The starting design is a 64-residue helical minibinder that rests its second helix against antigen TpF1 from Treponema pallidum.

Target sequence: NMCTDGKKYHSTATSAAVGASAPGVPDARAIAAICEQLRQHVADLGVLYIKLHNYHWHIYGIEFKQVHELLEEYYVSVTEAFDTIAERLLQLGAQAPASMAEYLALSGIAEETEKEITIVSALARVKRDFEYLSTRFSQTQVLAAESGDAVTDGIITDILRTLGKAIWMLGATLKA

Starting binder sequence: DEEDDLDPDNIYSKAGPAKLERQRLKNQIDRAIFDLEQALGDDDPEEARAALPKLRALRAALDA

Predicted complex (target, then binder):
């Protein structure tokens, strides 16, 4: 099995060391891949922030007050995640998308287009969007962990914990 | 300046819009697949059927 003895060094330039400016910063290719995902997350969260406000204002029904308040808890959490991820992009030496045009182009979360929506429908759509985010954030977390970006990994863990609780509570709420 | 134009992470550079469009298509495909997987897990044929036109449109966009 001579090829596994292929610890034959490649003549890598000794100056190929990444000029990391902070602990946990991966190499340049890994940074670019992580930043690409984080830009998508900023866009998704930006669209979702407005969508949650749409529901917060326009749902109707006997459970209005409690759902109105729940949706506020959600968009507060969303905007905190939004800012945290955007600032992580800056820490990694990238820019954060910061226009509505970019958010609409990049997001996999669709704006709400129905003019009248019941509480049950709104919450089901919110739960689906949270599940989507949970899947996307989990994919980025794998990338961050594989790349040694412990800071991004930790940020995503916190967001996933919040999403998991919200998804569970929405599931219980929606169970007929 | 020319290096700025070639930076795909800058969406306002010459390379940015092409990268942004590819990322947009990827993200929309990923969402459509996600929606389909959730609909199948929920045994919701109406929602599963709704995912098919999205996937067909995205497949067509790859040919454009």
């Amino acid at each position: 099995n001579m090829c596994t003895d292929g610890k034959k060094y490649h003549s890598t330039a000794t100056s190929a060391a990444v000029g990391a400016s902070a602990p946990g910063v991966p190499d340049a290719r890994a940074i670019a891949a992580i930043c690409e995902q984080l830009r998508q997350h900023v866009a998704d969260l930006g669209v979702l922030y407005i969508k949650l406000h749409n529901y917060h204002w326009h749902i109707y029904g006997i459970e209005f007050k409690q759902v109105h308040e729940l949706l506020e808890e959600y968009y507060v959490s969303v905007t905190e995640a939004f800012d945290t991820i955007a600032e992580r992009l800056l820490q990694l030496g990238a820019q954060a998308p910061a226009s509505m045009a970019e958010y609409l182009a990049l997001s996999g979360i669709a704006e709400e287009t129905e003019k009248e929506i019941t509480i049950v429908s709104a919450l089901a759509r919110v739960k689906r969007d949270f599940e989507y985010l949970s899947t996307r954030f989990s994919q980025t977390q794998v990338l961050a962990a594989e790349s040694g970006d412990a800071v991004t990994d930790g940020i995503i863990t916190d967001i996933l914990r919040t999403l998991g609780k919200a998804i569970w509570m929405l599931g219980a709420t929606l169970k007929a | 300046d020319e290096e700025d134009d070639l930076d795909p992470d800058n969406i306002y550079s010459k390379a940015g819009p092409a990268k942004l469009e590819r990322q947009r298509l990827k993200n929309q495909i990923d969402r459509a697949i996600f929606d389909l997987e959730q609909a199948l897990g929920d045994d919701d044929p109406e929602e599963a059927r709704a995912a098919l036109p999205k996937l067909r449109a995205l497949r067509a966009a790859l040919d454009a």

All structures here are computed models, and the binding outcomes are predictions drawn from them, not measurements.

Along that helix, binder Leu20, Gln23, Arg24 and Asn27 meet target Ala105 and Leu106, where a target helix runs out into a loop. Binder Arg31 reaches target Gly108, Asp129 and Tyr132, while binder Phe34 lies against the target helix bearing Arg128 and Tyr132. Each variant is built on, and compared with, the best design so far, called the template.

## Gln23 to His

Binder Gln23, in the second helix, rests against target Leu106. The edit to His is predicted to spare affinity, and the template stays. The histidine cannot be placed reliably, so whether it preserves the contact is unknown.

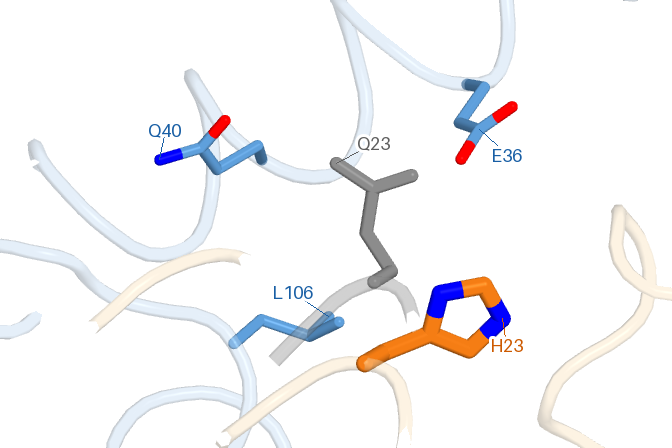
Binder Gln23 to His, with the old side chain gray, the new one orange, and target Glu36, Gln40 and Leu106 blue. In every panel, a dashed line is a polar contact in that particular model; the text goes by what most predictions agree on, which may be fewer bonds.

## Tyr12 to Asn

Binder Tyr12 sits in a loop and grazes target Ser99. The model says Asn leaves the interface about as strong, so the edit is not kept. Asn12 finds no steady partner. Binder Ile11 and Leu20 lose some packing while Arg24 and Asn27 gain hydrogen bonds to target Ala105, changes that may cancel.

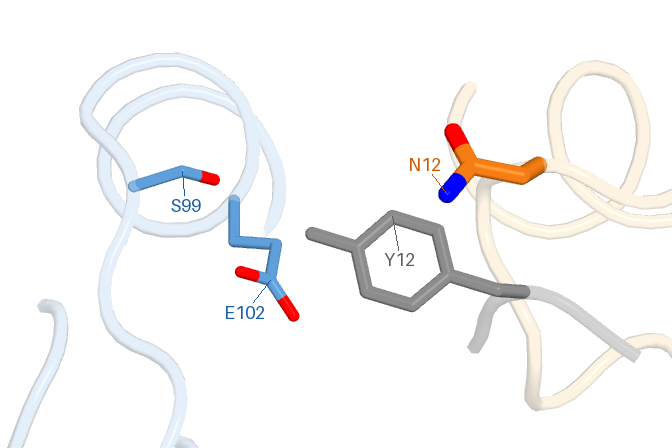
Binder Tyr12 to Asn, near target Ser99 and Glu102.

## Ile11 to Pro, Pro17 to Lys, Asn27 to Ser

In the binder, loop residue Ile11 touches target Glu102, Pro17 in the second helix has no steady contact, and Asn27 hydrogen-bonds to the backbone of target Leu106. Swap in Pro, Lys and Ser, and the design ends up a stronger predicted binder, becoming the template.

Ser27 keeps the hydrogen bond and also nestles against target Leu106. Pro11 only brushes the target, and Lys17 stays free. The shorter serine may let the helices sit closer, though this variant alone cannot assign credit.

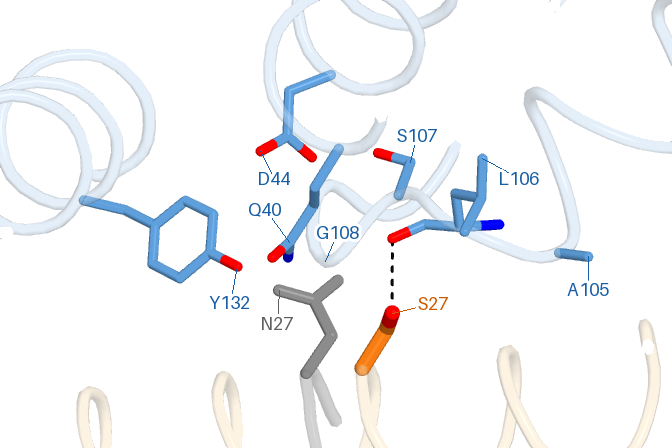
Binder Asn27 to Ser, with target Gln40 and Ala105 through Gly108.

## Ser27 to Leu

Binder Ser27 both touches target Leu106 and hydrogen-bonds to its backbone. With Leu there, predicted affinity is diminished versus the template. Leucine contacts target Leu106 and Ser107, but its side chain cannot hydrogen-bond, and binder Asp30 loses its salt bridge to target Arg136. A bulky nonpolar group probably suits this stretch of exposed backbone poorly.

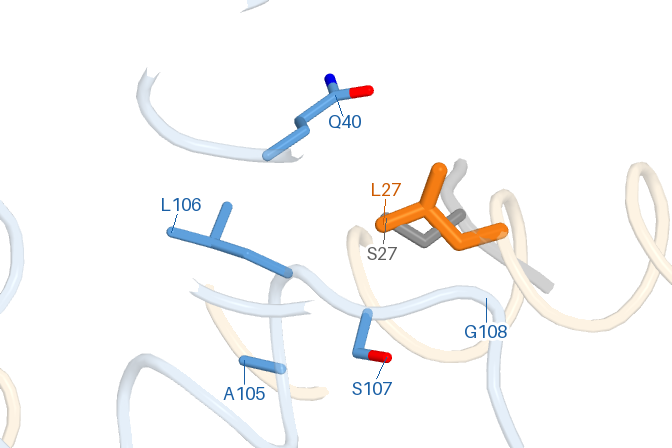
Binder Ser27 to Leu, beside target Leu106 and Ser107.

## Pro11 to Tyr, Leu20 to Tyr, Phe34 to Tyr

Binder Pro11 skims target Ser99 and Ala101, binder Leu20 covers target Ala101, Glu102 and Ala105, and binder Phe34 lies among target Arg128, Glu131, Tyr132 and Thr135. The model flags the three tyrosines as probably far looser than the template. None can be positioned with confidence, so the contacts do not reveal which edit is responsible.

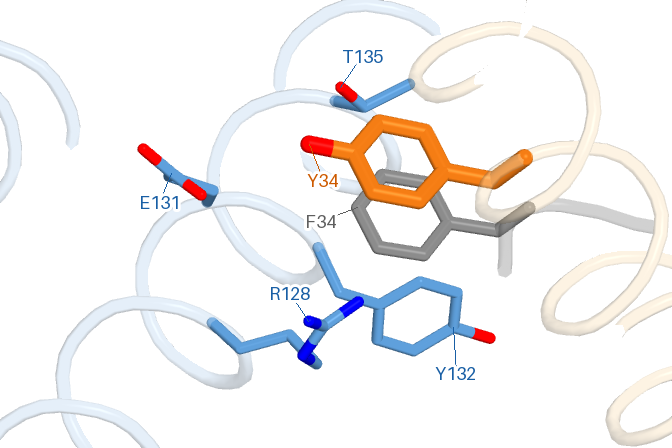
Binder Phe34 to Tyr, among target Arg128, Glu131, Tyr132 and Thr135.

## Pro8 to Glu, Ser27 to Asn, Gln38 to Lys

Binder Pro8 is a loop residue without a target partner, Ser27 bonds to target Leu106, and binder Gln38, late in the second helix, leans on target Arg128. The prediction for these edits: essentially no change in binding, so the template stands.

Glu8 stays free, Asn27 hydrogen-bonds to target Gln40 and Leu106, and Lys38 adds a salt bridge to target Glu131. The loss of the bridge from binder Asp30 to target Arg136 may offset those gains.

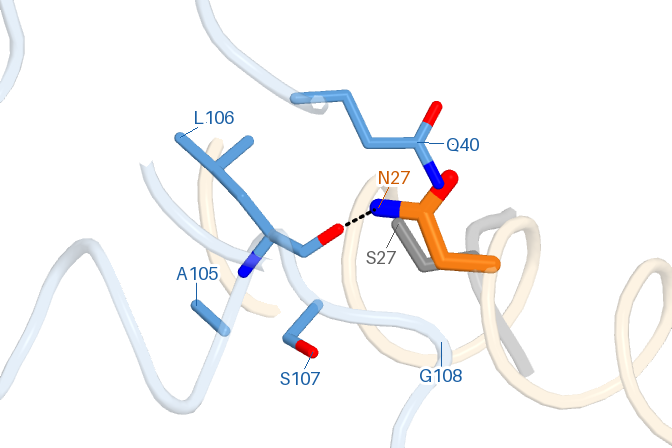
Binder Ser27 to Asn, near target Gln40 and Leu106.

## Pro8 to Glu, Tyr12 to Asn, Ser27 to Asn

In the binder loop, Pro8 is free and Tyr12 grazes target Ala101, while binder Ser27 holds target Leu106. Together the edits are predicted to compromise affinity.

Asn27 again bonds to target Gln40 and Leu106, and neither new loop residue engages. Binder Leu20 slips from target Glu102 and Ala105 toward Leu106, and binder Arg24 loses its backbone hydrogen bond to target Ala105, which suggests a less well seated helix.

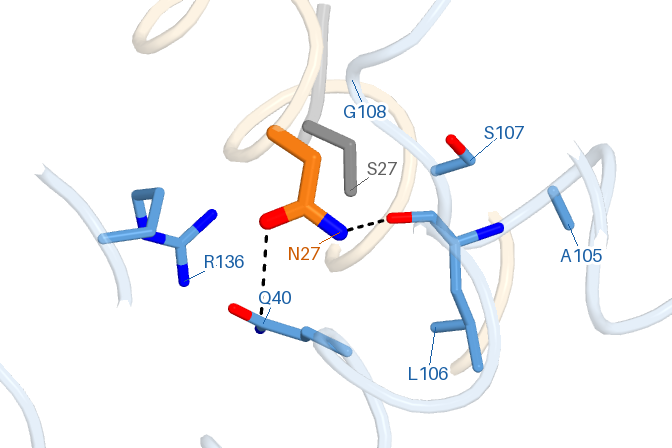
Binder Ser27 to Asn, with target Gln40, Leu106 and Arg136.

## Leu20 to Tyr

Binder Leu20 lies over target Ala101, Glu102 and Ala105. The model says Tyr leaves interface strength intact, and the template is unchanged. The ring still covers target Glu102 and Ala105, apparently an adequate substitute despite salt bridges lost elsewhere. This edit by itself therefore does not explain the large drop with three tyrosines.

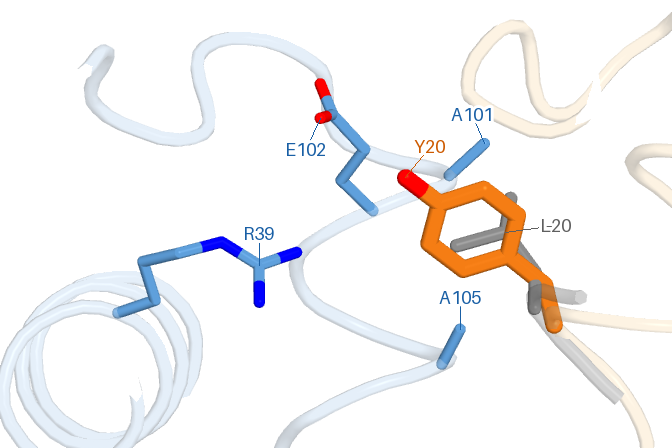
Binder Leu20 to Tyr, with target Arg39, Ala101, Glu102 and Ala105.

## Ser27 to Asn

Binder Ser27, bonded to the backbone of target Leu106, now changes alone. Swap in Asn and the design ends up a slightly weaker predicted binder. Asn27 hydrogen-bonds to the backbone of target Ala105 and Leu106, so the contacts show no obvious loss. Its extra size may outweigh the added bonding.

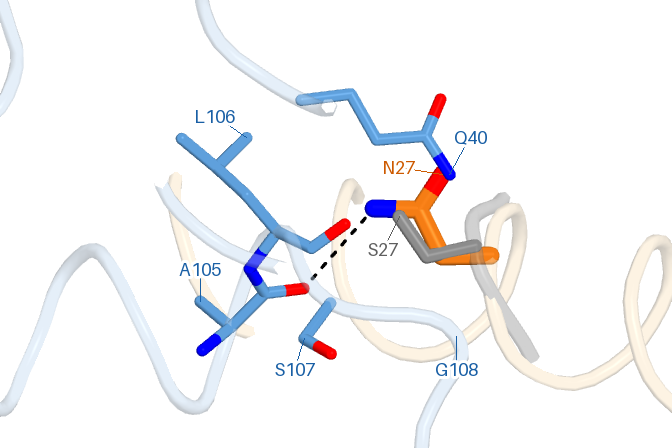
Binder Ser27 to Asn, beside target Ala105 and Leu106.

## Glu21 to Arg, Ile33 to Glu, Ala51 to Thr

Binder Glu21 and Ile33 lie in the second helix and Ala51 in the third, all without steady target contact. With these edits, predicted affinity is improved, and the variant becomes the template.

The new side chains do not engage the target either. However, binder Gln23 gains contact with target Ala105, binder Arg24 bonds to the backbone of target Leu104, and binder Ser27 shifts its hydrogen bond from target Leu106 to Ala105. An indirect effect on helix placement is plausible, but no single edit can be credited.

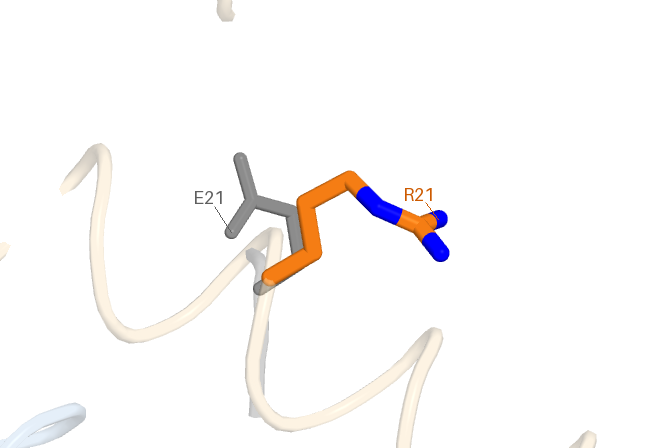
Binder Glu21 to Arg, with no target residue near enough to draw.

## Pro45 to Val

Binder Pro45, in the third helix, makes no lasting target contact. The model flags Val as probably indistinguishable from the template, which stays. Val45 is equally unengaged, the likely reason it matters little.

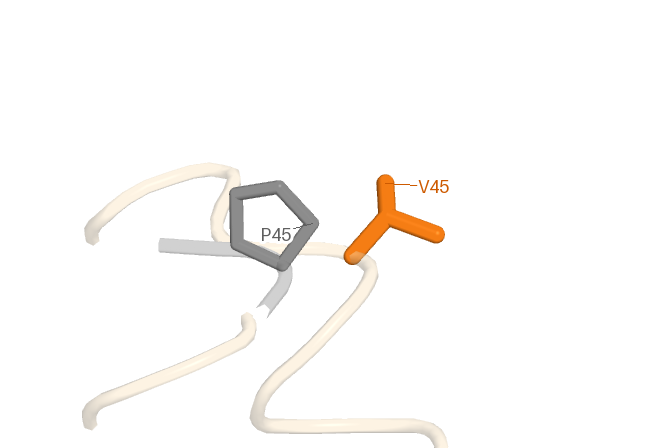
Binder Pro45 to Val, with no target residue in drawing range.

## Ser27 to Val

Binder Ser27 now hydrogen-bonds to the backbone of target Ala105 and Ser107. The prediction for Val: a worse binder. Valine still touches target Leu106 and Ser107 but forfeits the hydrogen bonds, and binder Asp30 loses its bridge to target Arg136. Since valine is only modestly larger, the missing hydroxyl probably matters along with size.

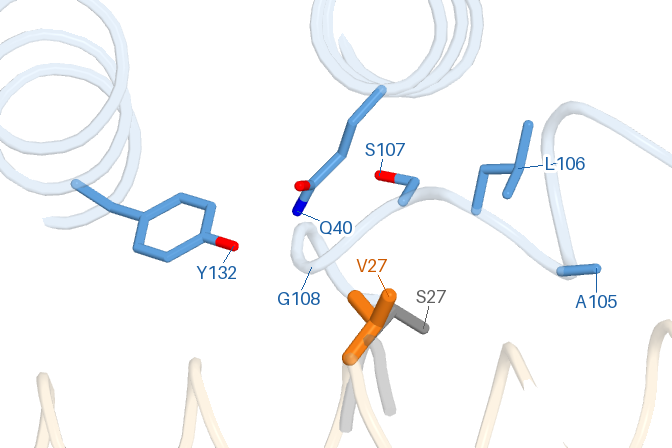
Binder Ser27 to Val, beside target Ala105, Leu106 and Ser107.

## Gln38 to Met

Binder Gln38 rests on target Arg128. The edit to Met is predicted to boost affinity slightly and is carried into the template. Met38 touches the same residue, so the contacts do not explain the gain. Its flexible, nonpolar side chain may fit better along the arginine's hydrocarbon stem.

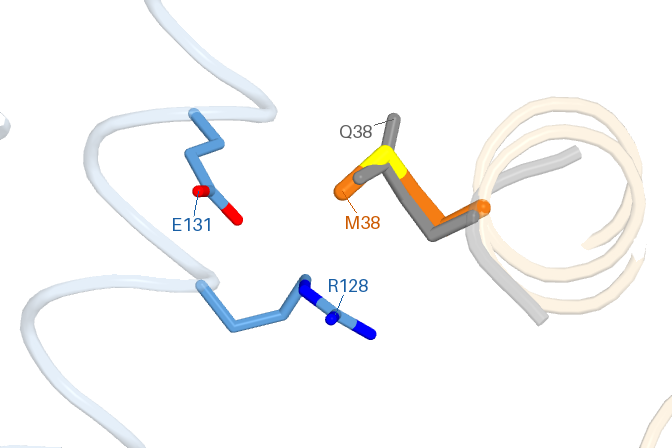
Binder Gln38 to Met, near target Arg128 and Glu131.

## Asp5 to Glu, Glu37 to Lys, Pro45 to Val

These binder residues sit in the first, second and third helices respectively, none with a steady target partner. The model says the edits leave the interface about as strong, and they are not kept. The replacements also stay unengaged, and the contact shifts around binder Pro11, Leu20 and Ser27 appear to balance.

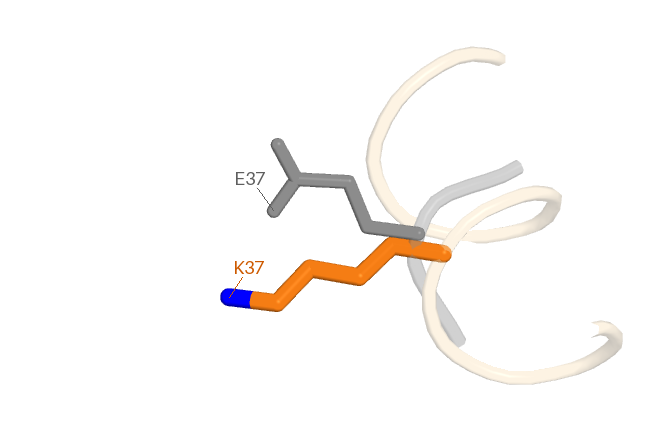
Binder Glu37 to Lys, with no target residue close enough to show.

## Pro8 to Glu, Leu20 to Arg, Met38 to Arg

Binder Pro8 is free, Leu20 covers target Ala101, Glu102 and Ala105, and binder Met38 lies on target Arg128. Swap in Glu and the two arginines, and the design ends up a weaker predicted binder.

Glu8 has no partner, and Arg20 only skims the patch leucine covered. Arg38 forms a salt bridge to target Glu131 but brings positive charge near target Lys127 and Arg128. Lost packing, repulsion or both could be responsible.

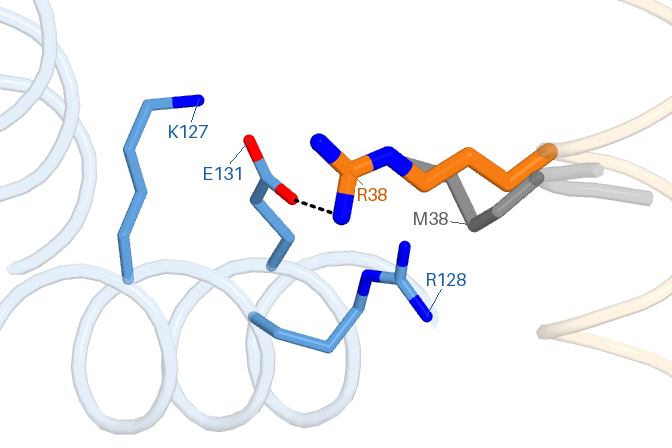
Binder Met38 to Arg, with target Lys127, Arg128 and Glu131.

## Ser27 to Asn on the Met38 template

Binder Ser27 bonds to the backbone of target Ala105 and Ser107. With Asn, predicted affinity is diminished versus the template. Asn27 bonds to target Ala105 and Leu106 instead, while binder Leu20, Gln23 and Asp30 each give up an interaction. The longer side chain may nudge its neighbors out of place.

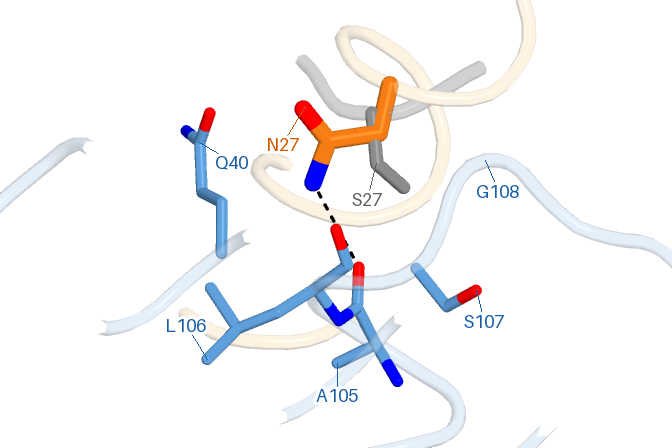
Binder Ser27 to Asn, with target Gln40 and Ala105 through Gly108.

## Asp42 to Trp

Binder Asp42, at the end of the second helix, forms a salt bridge with target Arg128. The model flags Trp as probably indistinguishable from the template, so Asp stays. Trp42 finds no steady contact, but binder Asp35 and Glu47 now pair with target Arg128, which may compensate.

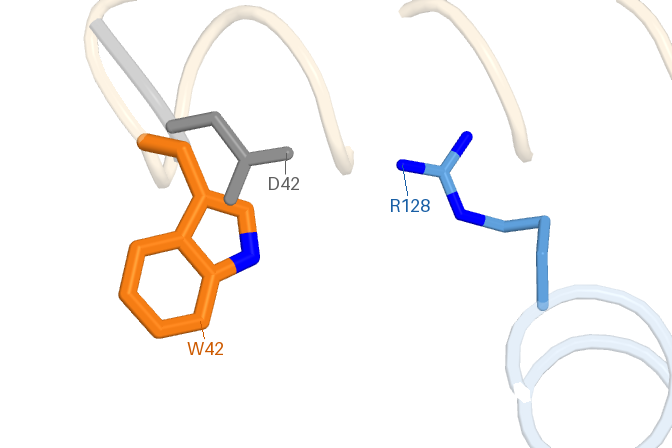
Binder Asp42 to Trp, near target Arg128.

## Glu37 to Lys, Asp43 to Gly, Asp63 to Ala

Binder Glu37 in the second helix, Asp43 in the following loop and Asp63 in the third helix all lack steady target contacts. The prediction: no appreciable change in binding, and the template stands. The replacements form no lasting contacts either, suggesting these acidic groups contribute little to the interface.

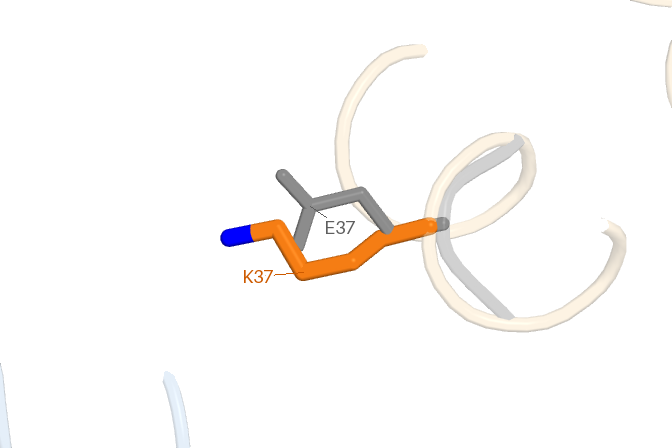
Binder Glu37 to Lys, with no target residue near enough to appear.

## What the predictions favor

The best design is the template established by Gln38 to Met: DEEDDLDPDNPYSKAGKAKLRRQRLKSQIDRAEFDLEMALGDDDPEEARATLPKLRALRAALDA

It also carries Ile11 to Pro, Pro17 to Lys, Glu21 to Arg, Asn27 to Ser, Ile33 to Glu and Ala51 to Thr. It is predicted to bind far better than the start, with moderate confidence in the modelled interface.

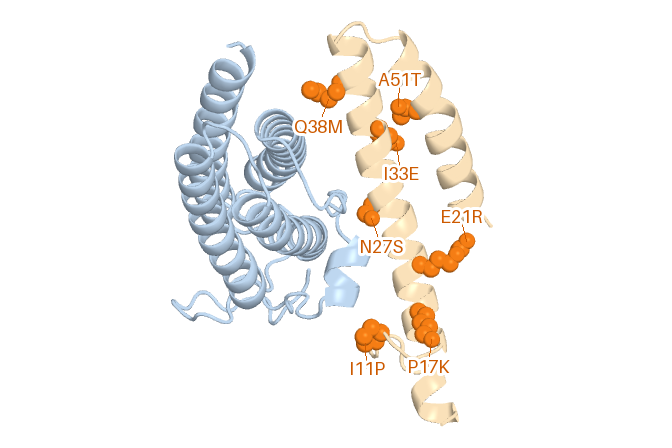
The final complex, with the target pale blue, the binder pale orange and side chains that differ from the start as orange spheres.

The predictions favor a binder helix spanning target Ala101 to Gly108 and Arg128 to Arg136. The clearest preference is at binder position 27, for a small side chain that can hydrogen-bond to target backbone. Serine does best of those tried, while Leu, Val and Asn each lower predicted affinity as single edits. Binder position 20 accepts Leu or Tyr, both able to pack against target Glu102 and Ala105, and position 38 slightly favors Met over Gln against target Arg128.

Much of the remaining interface comes from binder Gln23 against target Leu106, binder Arg24 bonding to target backbone, binder Asp30 and Arg31 pairing with target Arg136 and Asp129 respectively, and the ring of binder Phe34 beside target Tyr132. Apart from Gln23, none of these is edited alone, so the case for keeping them rests on their modelled contacts. Binder Asp42 appears replaceable, perhaps because other acidic residues can reach target Arg128.

Besides larger or nonpolar residues at binder position 27, the predictions disfavor tyrosines at 11, 20 and 34 together, and the variant combining arginines at 20 and 38 with Glu8. Edits away from the interface are mostly neutral, although Arg21, Glu33 and Thr51 are favored as a group.